# Designing a minibinder around a tryptophan in a lipocalin-like domain

A tryptophan sits on a strand of our target, a lipocalin-like domain-containing protein from Hymenobacter, with nonpolar and positively charged side chains nearby. A 65-residue minibinder meets this surface mainly through its own strands.

Target sequence: MKKQILRFALALASLVTLVVERGNAQADAPRLTMQELQLLTQQWEQGQLTYANEASARPVAIRSGLNGMSPGPNAFVLDYIYQQPEGGMVKEFDKLWLARDGRSVRWDDAQLQLRSKTRLPDGRLQAVFEGSGREMGQPCELRRVLTLGSQKLEISKEVRRANTTTFVALARYEFTR

Starting binder: GIRFELDENEDGNPLLFVFADEIDAEVYRESQEYLDARGIALARASVVVFTKDGMFHIELPDPNE

Predicted structure:
Amino acid sequence: MKKQILRFALALASLVTLVVERGNAQADAPRLTMQELQLLTQQWEQGQLTYANEASARPVAIRSGLNGMSPGPNAFVLDYIYQQPEGGMVKEFDKLWLARDGRSVRWDDAQLQLRSKTRLPDGRLQAVFEGSGREMGQPCELRRVLTLGSQKLEISKEVRRANTTTFVALARYEFTR
Amino acid sequence: GIRFELDENEDGNPLLFVFADEIDAEVYRESQEYLDARGIALARASVVVFTKDGMFHIELPDPNE
Repeated sequence: MKKQILRFALALASLVTLVVERGNAQADAPRLTMQELQLLTQQWEQGQLTYANEASARPVAIRSGLNGMSPGPNAFVLDYIYQQPEGGMVKEFDKLWLARDGRSVRWDDAQLQLRSKTRLPDGRLQAVFEGSGREMGQPCELRRVLTLGSQKLEISKEVRRANTTTFVALARYEFTR
Repeated sequence: GIRFELDENEDGNPLLFVFADEIDAEVYRESQEYLDARGIALARASVVVFTKDGMFHIELPDPNE
């Protein structure tokens, strides 16, 4: 139910490319803290969701807001509000549980490992999570990318299907204030 | 009607989601009954209510007071 918008999506690898800078710190695996994720607990009224529409070869952009909270230890709930192109509002939410050691998350039904944590030139913190999952009932690798800043927040949800080498974006959220 | 979804992490930290038209006494009472039926202490549960107006964290009152 929460992923119904994505079920109508086509992955368009050539349109959105997220450049991820990977750290080379082999001695210490990256870790996140609840404090580093606290920007997720803010209200973001200005933003958009870009996703591939199954009925169209072009990506669709819709107005999106985000209202997040941390209702318990190591937990975040992200409430997305979309204004559909045909009119009407749709609400979806994500659950995100940060592991106590900060090295993995459970993002809804997906168990994802933190692969990198990078400070971008503009000062934002970028975290890349990867793990096995399913998309439209088919096994795949999932990638989720959080880019966290006080004035700009991005979330990218990507998949890599079996027998392919490239992650393609199914959904990308961009929020500003 | 009121609908519930329960989630827990590996450490047993329960998170109860409540979907309701509005937040009223029935939401509080039914949420408490839902947790009681499953043996989940109210002090351990976080409760998040979704309505059309938004998402709200609520605290359930102690039934022994």

All structures and outcomes here come from computational prediction, so real binding may differ. Each variant carries one or two swaps in the binder and is compared with the template, the best design so far.

## The central strands

Q: What happens with p.Phe19Met and p.Val48Gly together?

A: The result is a large predicted loss. In the template, binder Phe19 on strand 2 rests against target Phe93, and Val48 on strand 3 meets target Met69 and Pro71. The variant cannot be placed reliably. Glycine removes a packing side chain and tends to destabilize strands, but neither swap can be blamed separately.

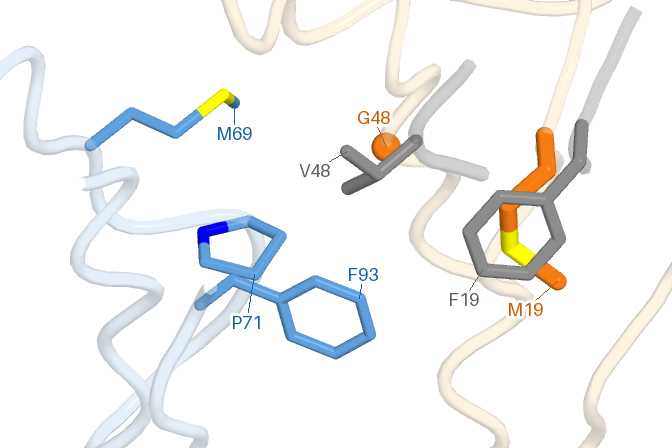
The p.Phe19Met and p.Val48Gly swaps near target Met69, Pro71 and Phe93, with old side chains gray, new ones orange and target residues blue. In every panel, a dashed line is a polar contact in that particular model; the text goes by what most predictions agree on, which may be fewer bonds.

Q: How does p.Phe19Tyr fare?

A: It ranks far lower, with no dependable binding pose. Tyrosine keeps the ring that touches target Phe93 but adds a hydroxyl, which may lack room or a hydrogen-bond partner.

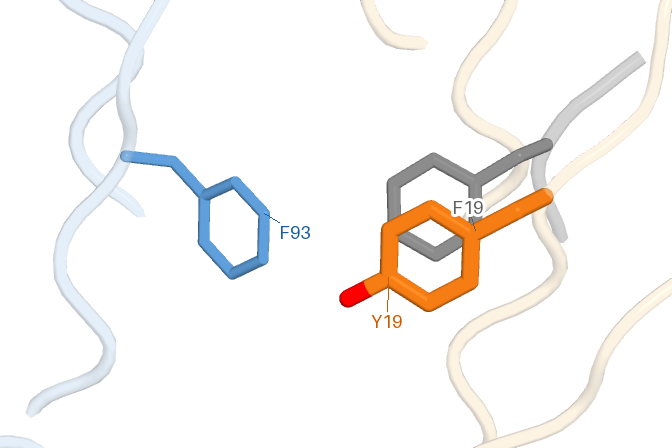
The p.Phe19Tyr swap beside target Phe93.

Q: What about p.Val48Tyr?

A: This comes out far behind in the prediction, and the docking becomes uncertain. Valine is compact and suits a strand. A long aromatic side chain probably overfills its space against target Met69 and Pro71.

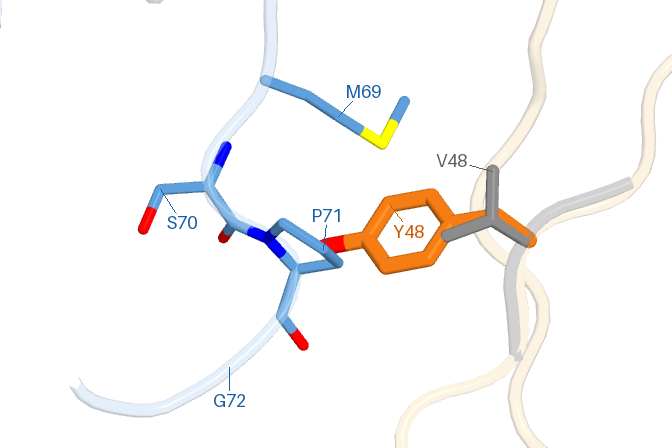
The p.Val48Tyr variant laid onto the template's pose, near target Met69, Ser70, Pro71 and Gly72.

Q: What does p.Phe19Leu do?

A: It is predicted to be neutral, so the template stays. Leucine packs against target Met89 instead of Phe93, suggesting that a ring is optional here. Elsewhere, the hydrogen bonds from binder Asp7 to target Trp97 and from the binder's Glu8 backbone to target Arg106 disappear, as does binder Asp11's salt bridge to target Arg100.

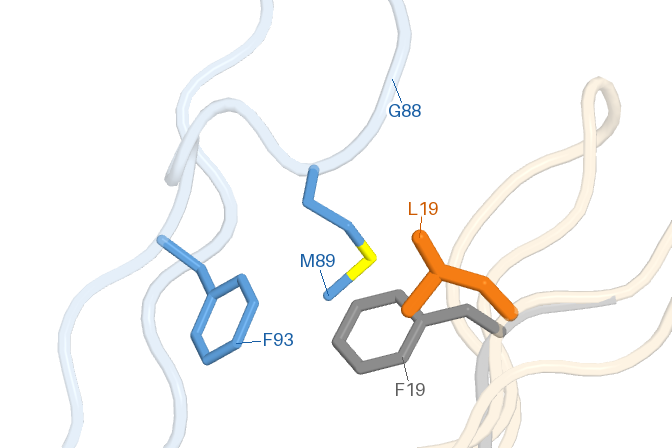
The p.Phe19Leu swap with target Gly88, Met89 and Phe93.

Q: How does p.Phe17Tyr compare?

A: It is predicted to be strongly deleterious. Binder Phe17, on strand 2, nestles among target Val77, Phe93 and Lys95, while the tyrosine version finds no convincing fit. Burying a hydroxyl in these largely nonpolar surroundings is probably costly.

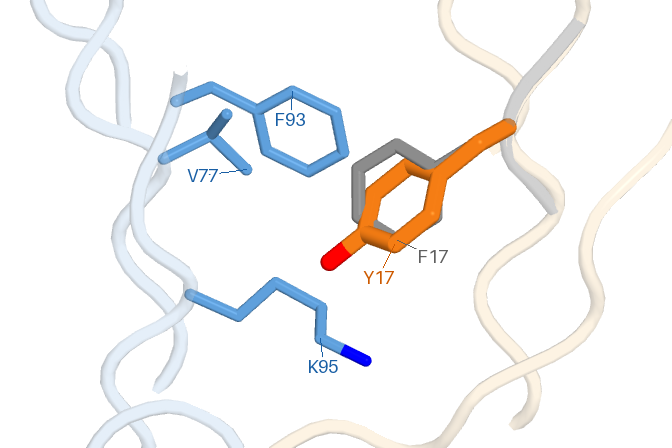
The p.Phe17Tyr variant overlaid on the template's pose, with target Val77, Phe93 and Lys95.

## Across the binder's sheet

Q: What follows from p.Arg3Phe?

A: The variant ranks much lower and has no trustworthy pose. Binder Arg3, on strand 1, only grazes target Met1, so the contacts do not explain the drop.

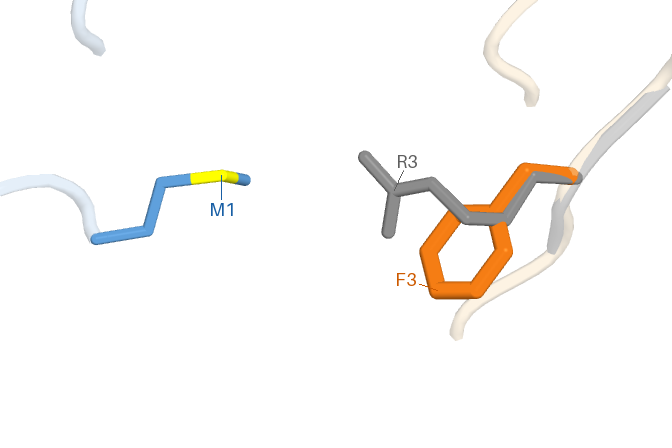
The p.Arg3Phe variant laid onto the template's pose, near target Met1.

Q: And p.Phe17His?

A: This is a large predicted loss, leaving the binder's position unresolved. Histidine offers target Val77, Phe93 and Lys95 a smaller, more polar ring. Together with the tyrosine result, that suggests binder position 17 prefers a purely hydrocarbon side chain.

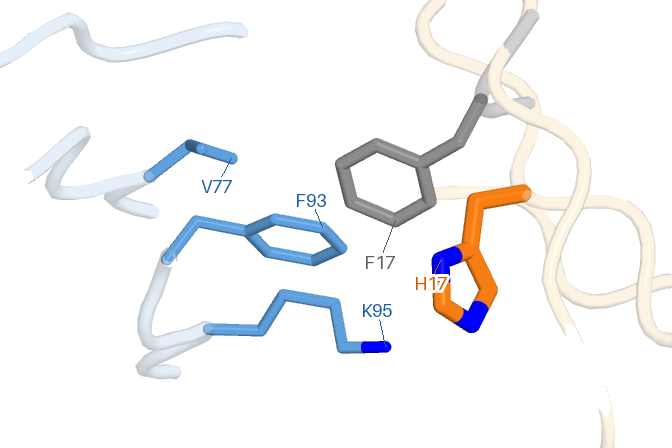
The p.Phe17His swap among target Val77, Phe93 and Lys95.

Q: What comes of pairing p.Phe50Tyr with p.Met55Tyr?

A: The pair falls far behind in the prediction. Binder Phe50 on strand 3 lies against target Asp79 and Phe93, while Met55 on strand 4 stretches over target Gly68, Met69, Val77 and Asp79. With both tyrosines, no credible complex emerges. Either or both could be crowding the surface.

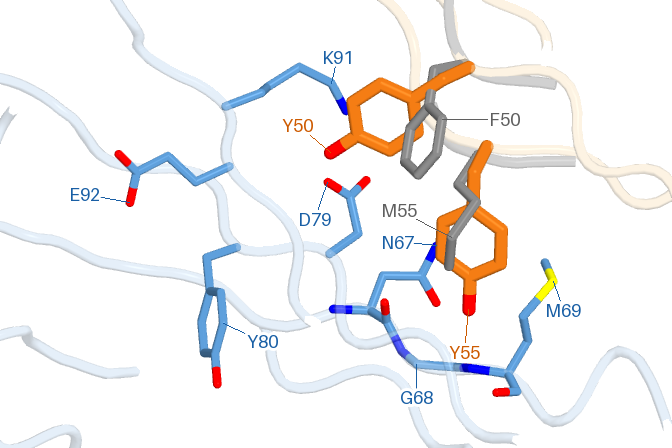
The p.Phe50Tyr and p.Met55Tyr variant on the template's pose, with nearby target residues including Gly68, Met69, Asp79 and Lys91.

Q: Where does p.Phe56Leu land?

A: It ranks far below the template, without a well-defined pose. Binder Phe56 on strand 4 hardly reaches target Met69, so direct contact explains little. Because neighbors along a strand point opposite ways, its ring may instead support the binder's own core.

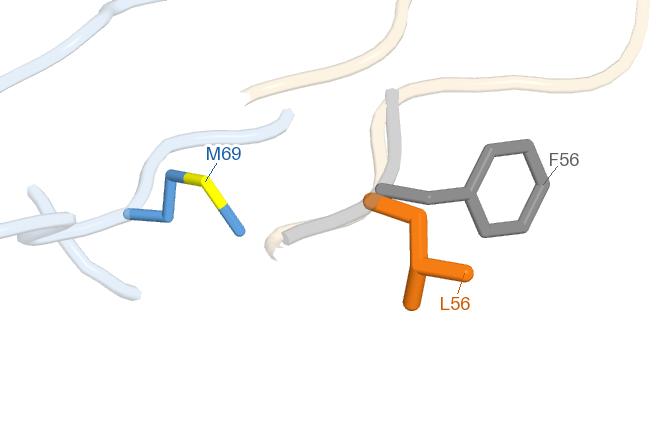
The p.Phe56Leu swap near target Met69.

Q: What is the effect of p.Leu15Val?

A: It is predicted to be highly deleterious, and the binding arrangement becomes doubtful. Binder Leu15 on strand 2 reaches both Pro71 and Trp97 of the target. Valine is also hydrophobic, but may be too short to span them.

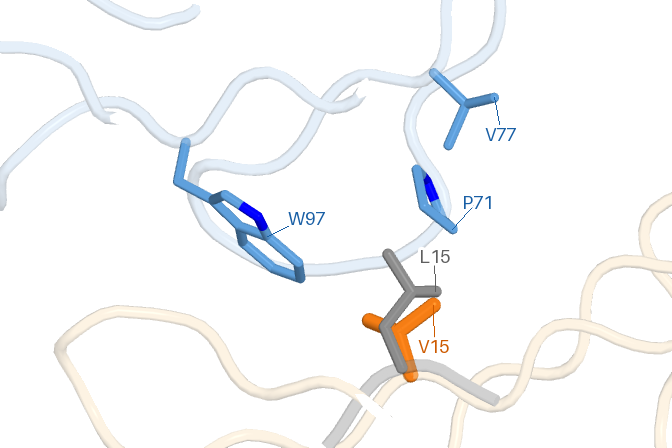
The p.Leu15Val swap with target Pro71, Val77 and Trp97.

Q: How does p.Asp7Leu do?

A: It brings a steep predicted loss. On strand 1, binder Asp7 forms salt bridges with target Lys95 and Arg106, leans on that lysine and hydrogen-bonds to target Trp97. Leucine is similar in shape but can make none of the polar links, which may be why the variant has no reliable placement.

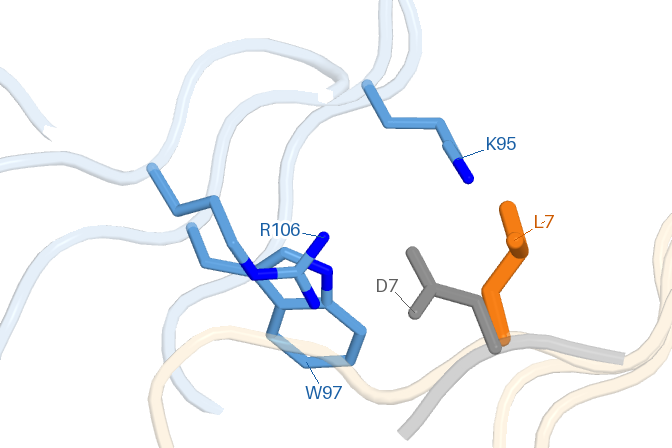
The p.Asp7Leu variant overlaid on the template's pose, beside target Lys95, Trp97 and Arg106.

Q: What about p.Met55Phe?

A: It comes out far behind in the prediction, with its docking unsettled. Methionine can bend to follow target Gly68, Met69, Val77 and Asp79, whereas a broad, rigid ring probably cannot. That would also fit the earlier variant carrying tyrosine here.

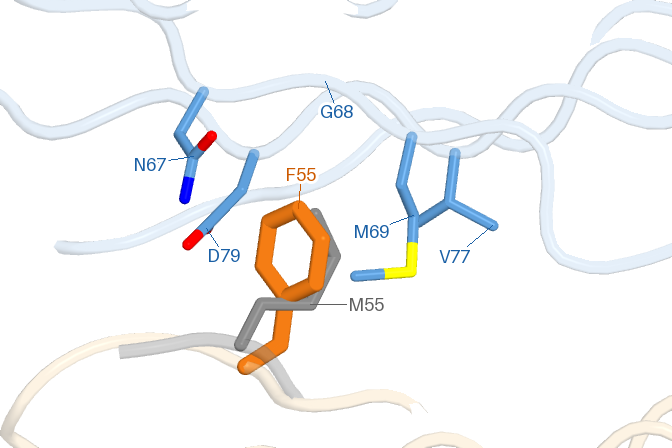
The p.Met55Phe variant on the template's pose, with target Asn67, Gly68, Met69, Val77 and Asp79.

Q: What do p.Asp7Trp and p.Glu8Asp do together?

A: They rank much lower, and no clear pose results. Tryptophan, like leucine, removes the negative charge facing target Lys95 and Arg106. Binder Glu8 bonds to Arg106 through its backbone, which aspartate could in principle also do. The lost charge is therefore a plausible cause, though a contribution from position 8 remains possible.

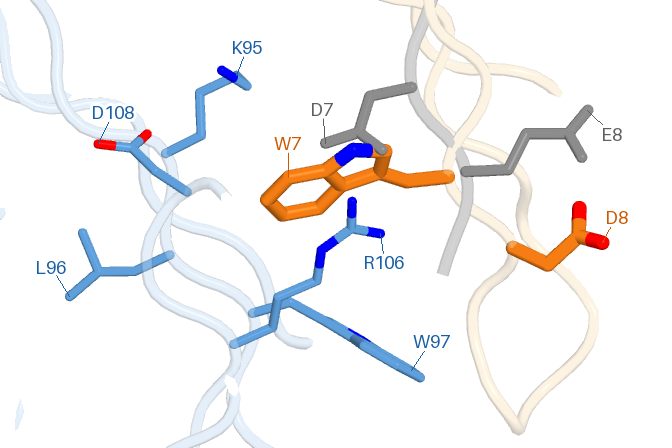
The p.Asp7Trp and p.Glu8Asp swaps near target Lys95, Trp97, Arg106 and Asp108.

## The helix and a loop behind the interface

Q: How do p.Glu22Ala and p.Tyr34Phe fare?

A: They give a predicted gain, and this variant becomes the template. Neither binder position, 22 in a loop or 34 in the helix, keeps steady contact with the target before or after. The links from binder Asp7, Glu8 and Asp11 to target Trp97, Arg106 and Arg100, respectively, even drop out. Contacts do not explain the gain, and neither swap can be credited alone.

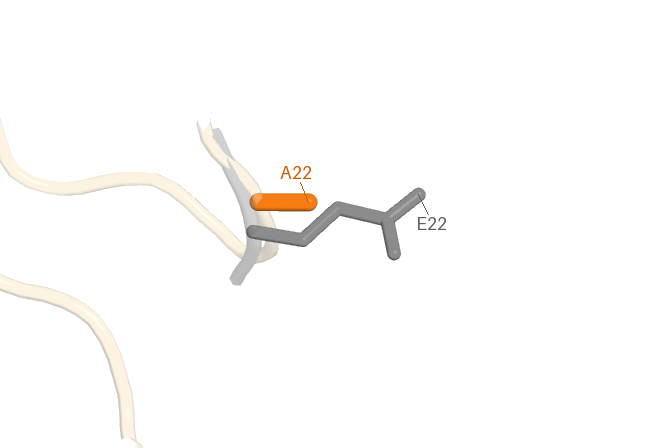
The p.Glu22Ala swap, with no target residue close enough to draw.

Q: What does adding p.Glu30Arg do?

A: The prediction is essentially unchanged, and the swap is not kept. This helix position has no lasting target contact with either side chain, which may be why reversing its charge matters so little.

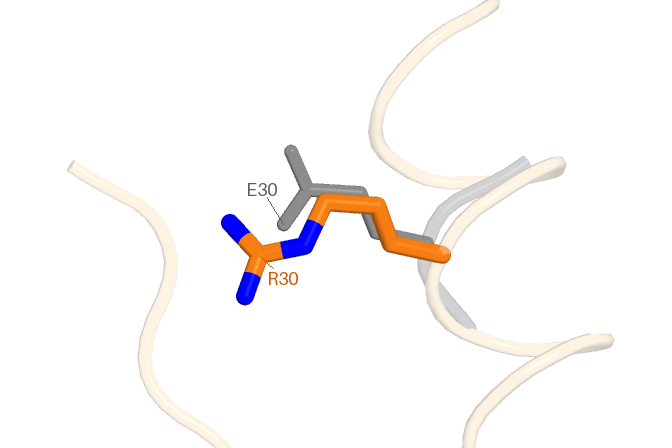
The p.Glu30Arg swap, with no target residue within drawing range.

## The edges of the site

Q: What happens with p.Gly54Met and p.His57Asn?

A: The variant ranks lower and is set aside. On strand 4, binder Gly54 only brushes target Lys91, whereas Met54 makes a backbone hydrogen bond to it. Asn57 touches target Met69 and Pro71, as histidine does. Binder Met55 also reaches target Asn67, and the Glu8 and Asp11 links return. These added contacts leave the loss unexplained, and either swap could be responsible.

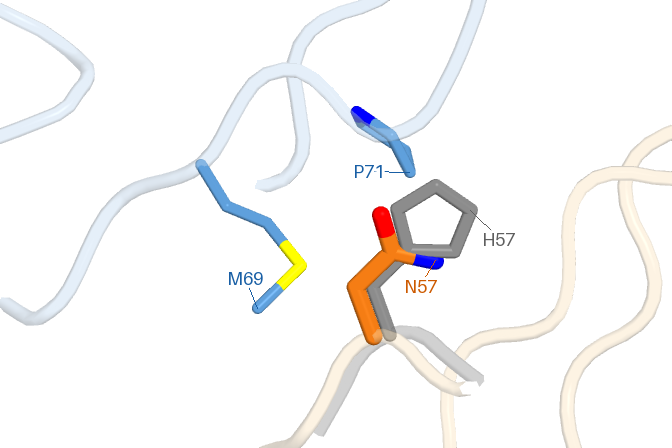
The p.His57Asn swap beside target Met69 and Pro71.

Q: And p.Leu15Ile with p.Ser46His?

A: The outcome is a large predicted loss. Binder Ile15 touches target Trp97, as leucine does in this template. On strand 3, His46 keeps serine's packing and hydrogen bond to the backbone of target Pro71, and adds contact with Gly72. Binder Glu8 regains its bond to target Arg106, binder Asn9 bonds to the backbone of target Pro73, and binder Glu10 meets target Ala99.

None of this accounts for the drop. Isoleucine branches close to the backbone, like the earlier valine, so shape at position 15 may matter, but histidine's bulk could too.

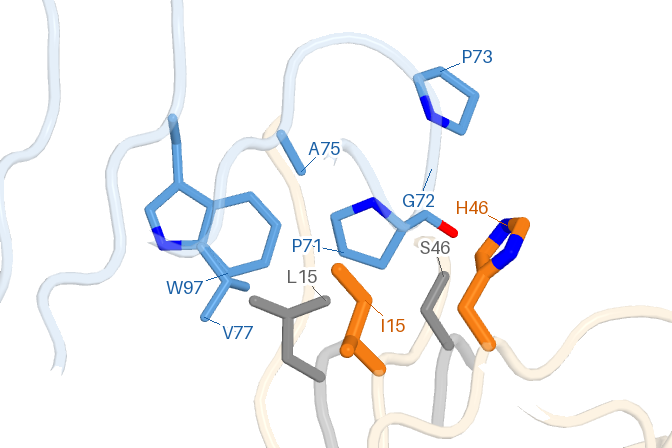
The p.Leu15Ile and p.Ser46His swaps with nearby target residues including Pro71, Gly72, Pro73 and Trp97.

Q: What does p.Pro14Phe do?

A: It is predicted to be strongly beneficial and is carried forward. Binder Pro14 on strand 2 has no steady target contact, and phenylalanine only skims target Trp97. Binder Asp7 trades its packing against Trp97 for a hydrogen bond, while Glu8 and Asp11 reconnect with target Arg106 and Arg100. Proline lacks a backbone NH and fits strands poorly, so replacing it may steady the binder's sheet.

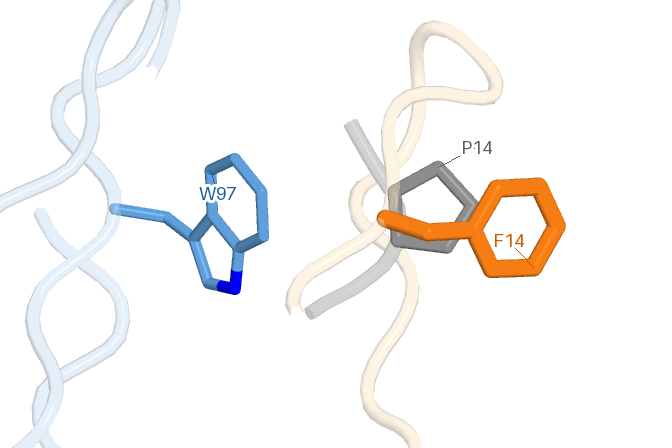
The p.Pro14Phe swap near target Trp97.

## What the target wants

The best design combines p.Pro14Phe, p.Glu22Ala and p.Tyr34Phe. It ranks far higher than the start, with a confidently predicted interface.

Final binder: GIRFELDENEDGNFLLFVFADAIDAEVYRESQEFLDARGIALARASVVVFTKDGMFHIELPDPNE

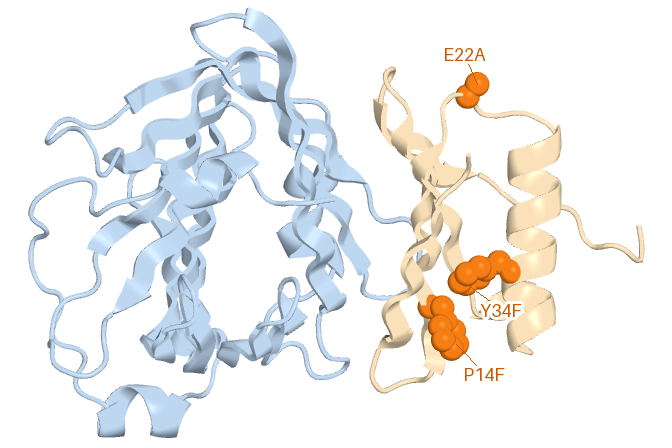
The final complex, with the target pale blue, the binder pale orange and side chains that differ from the start as orange spheres.

The predictions favor a closely fitted hydrophobic center. That means binder Leu15 against target Pro71, Ala75, Val77 and Trp97, Phe17 against target Val77, Phe93 and Lys95, and compact Val48 against target Met69 and Pro71. Flexible Met55 suits the surface around target Gly68, and position 19 accepts phenylalanine or leucine. Binder Ser46, Phe50 and His57 also line the interface, but are never tested alone.

At the rim, the predictions favor an acidic side chain at binder position 7, facing target Lys95 and Arg106. The polar links from binder Glu8 and Asp11 seem less decisive, since they come and go without tracking the ranking.

They disfavor polar rings at binder positions 17 and 19, aromatic bulk at 48 and 55, and shortening Leu15. Residues with little target contact count too: the predictions favor keeping binder Arg3 and Phe56, and having phenylalanine rather than proline at position 14.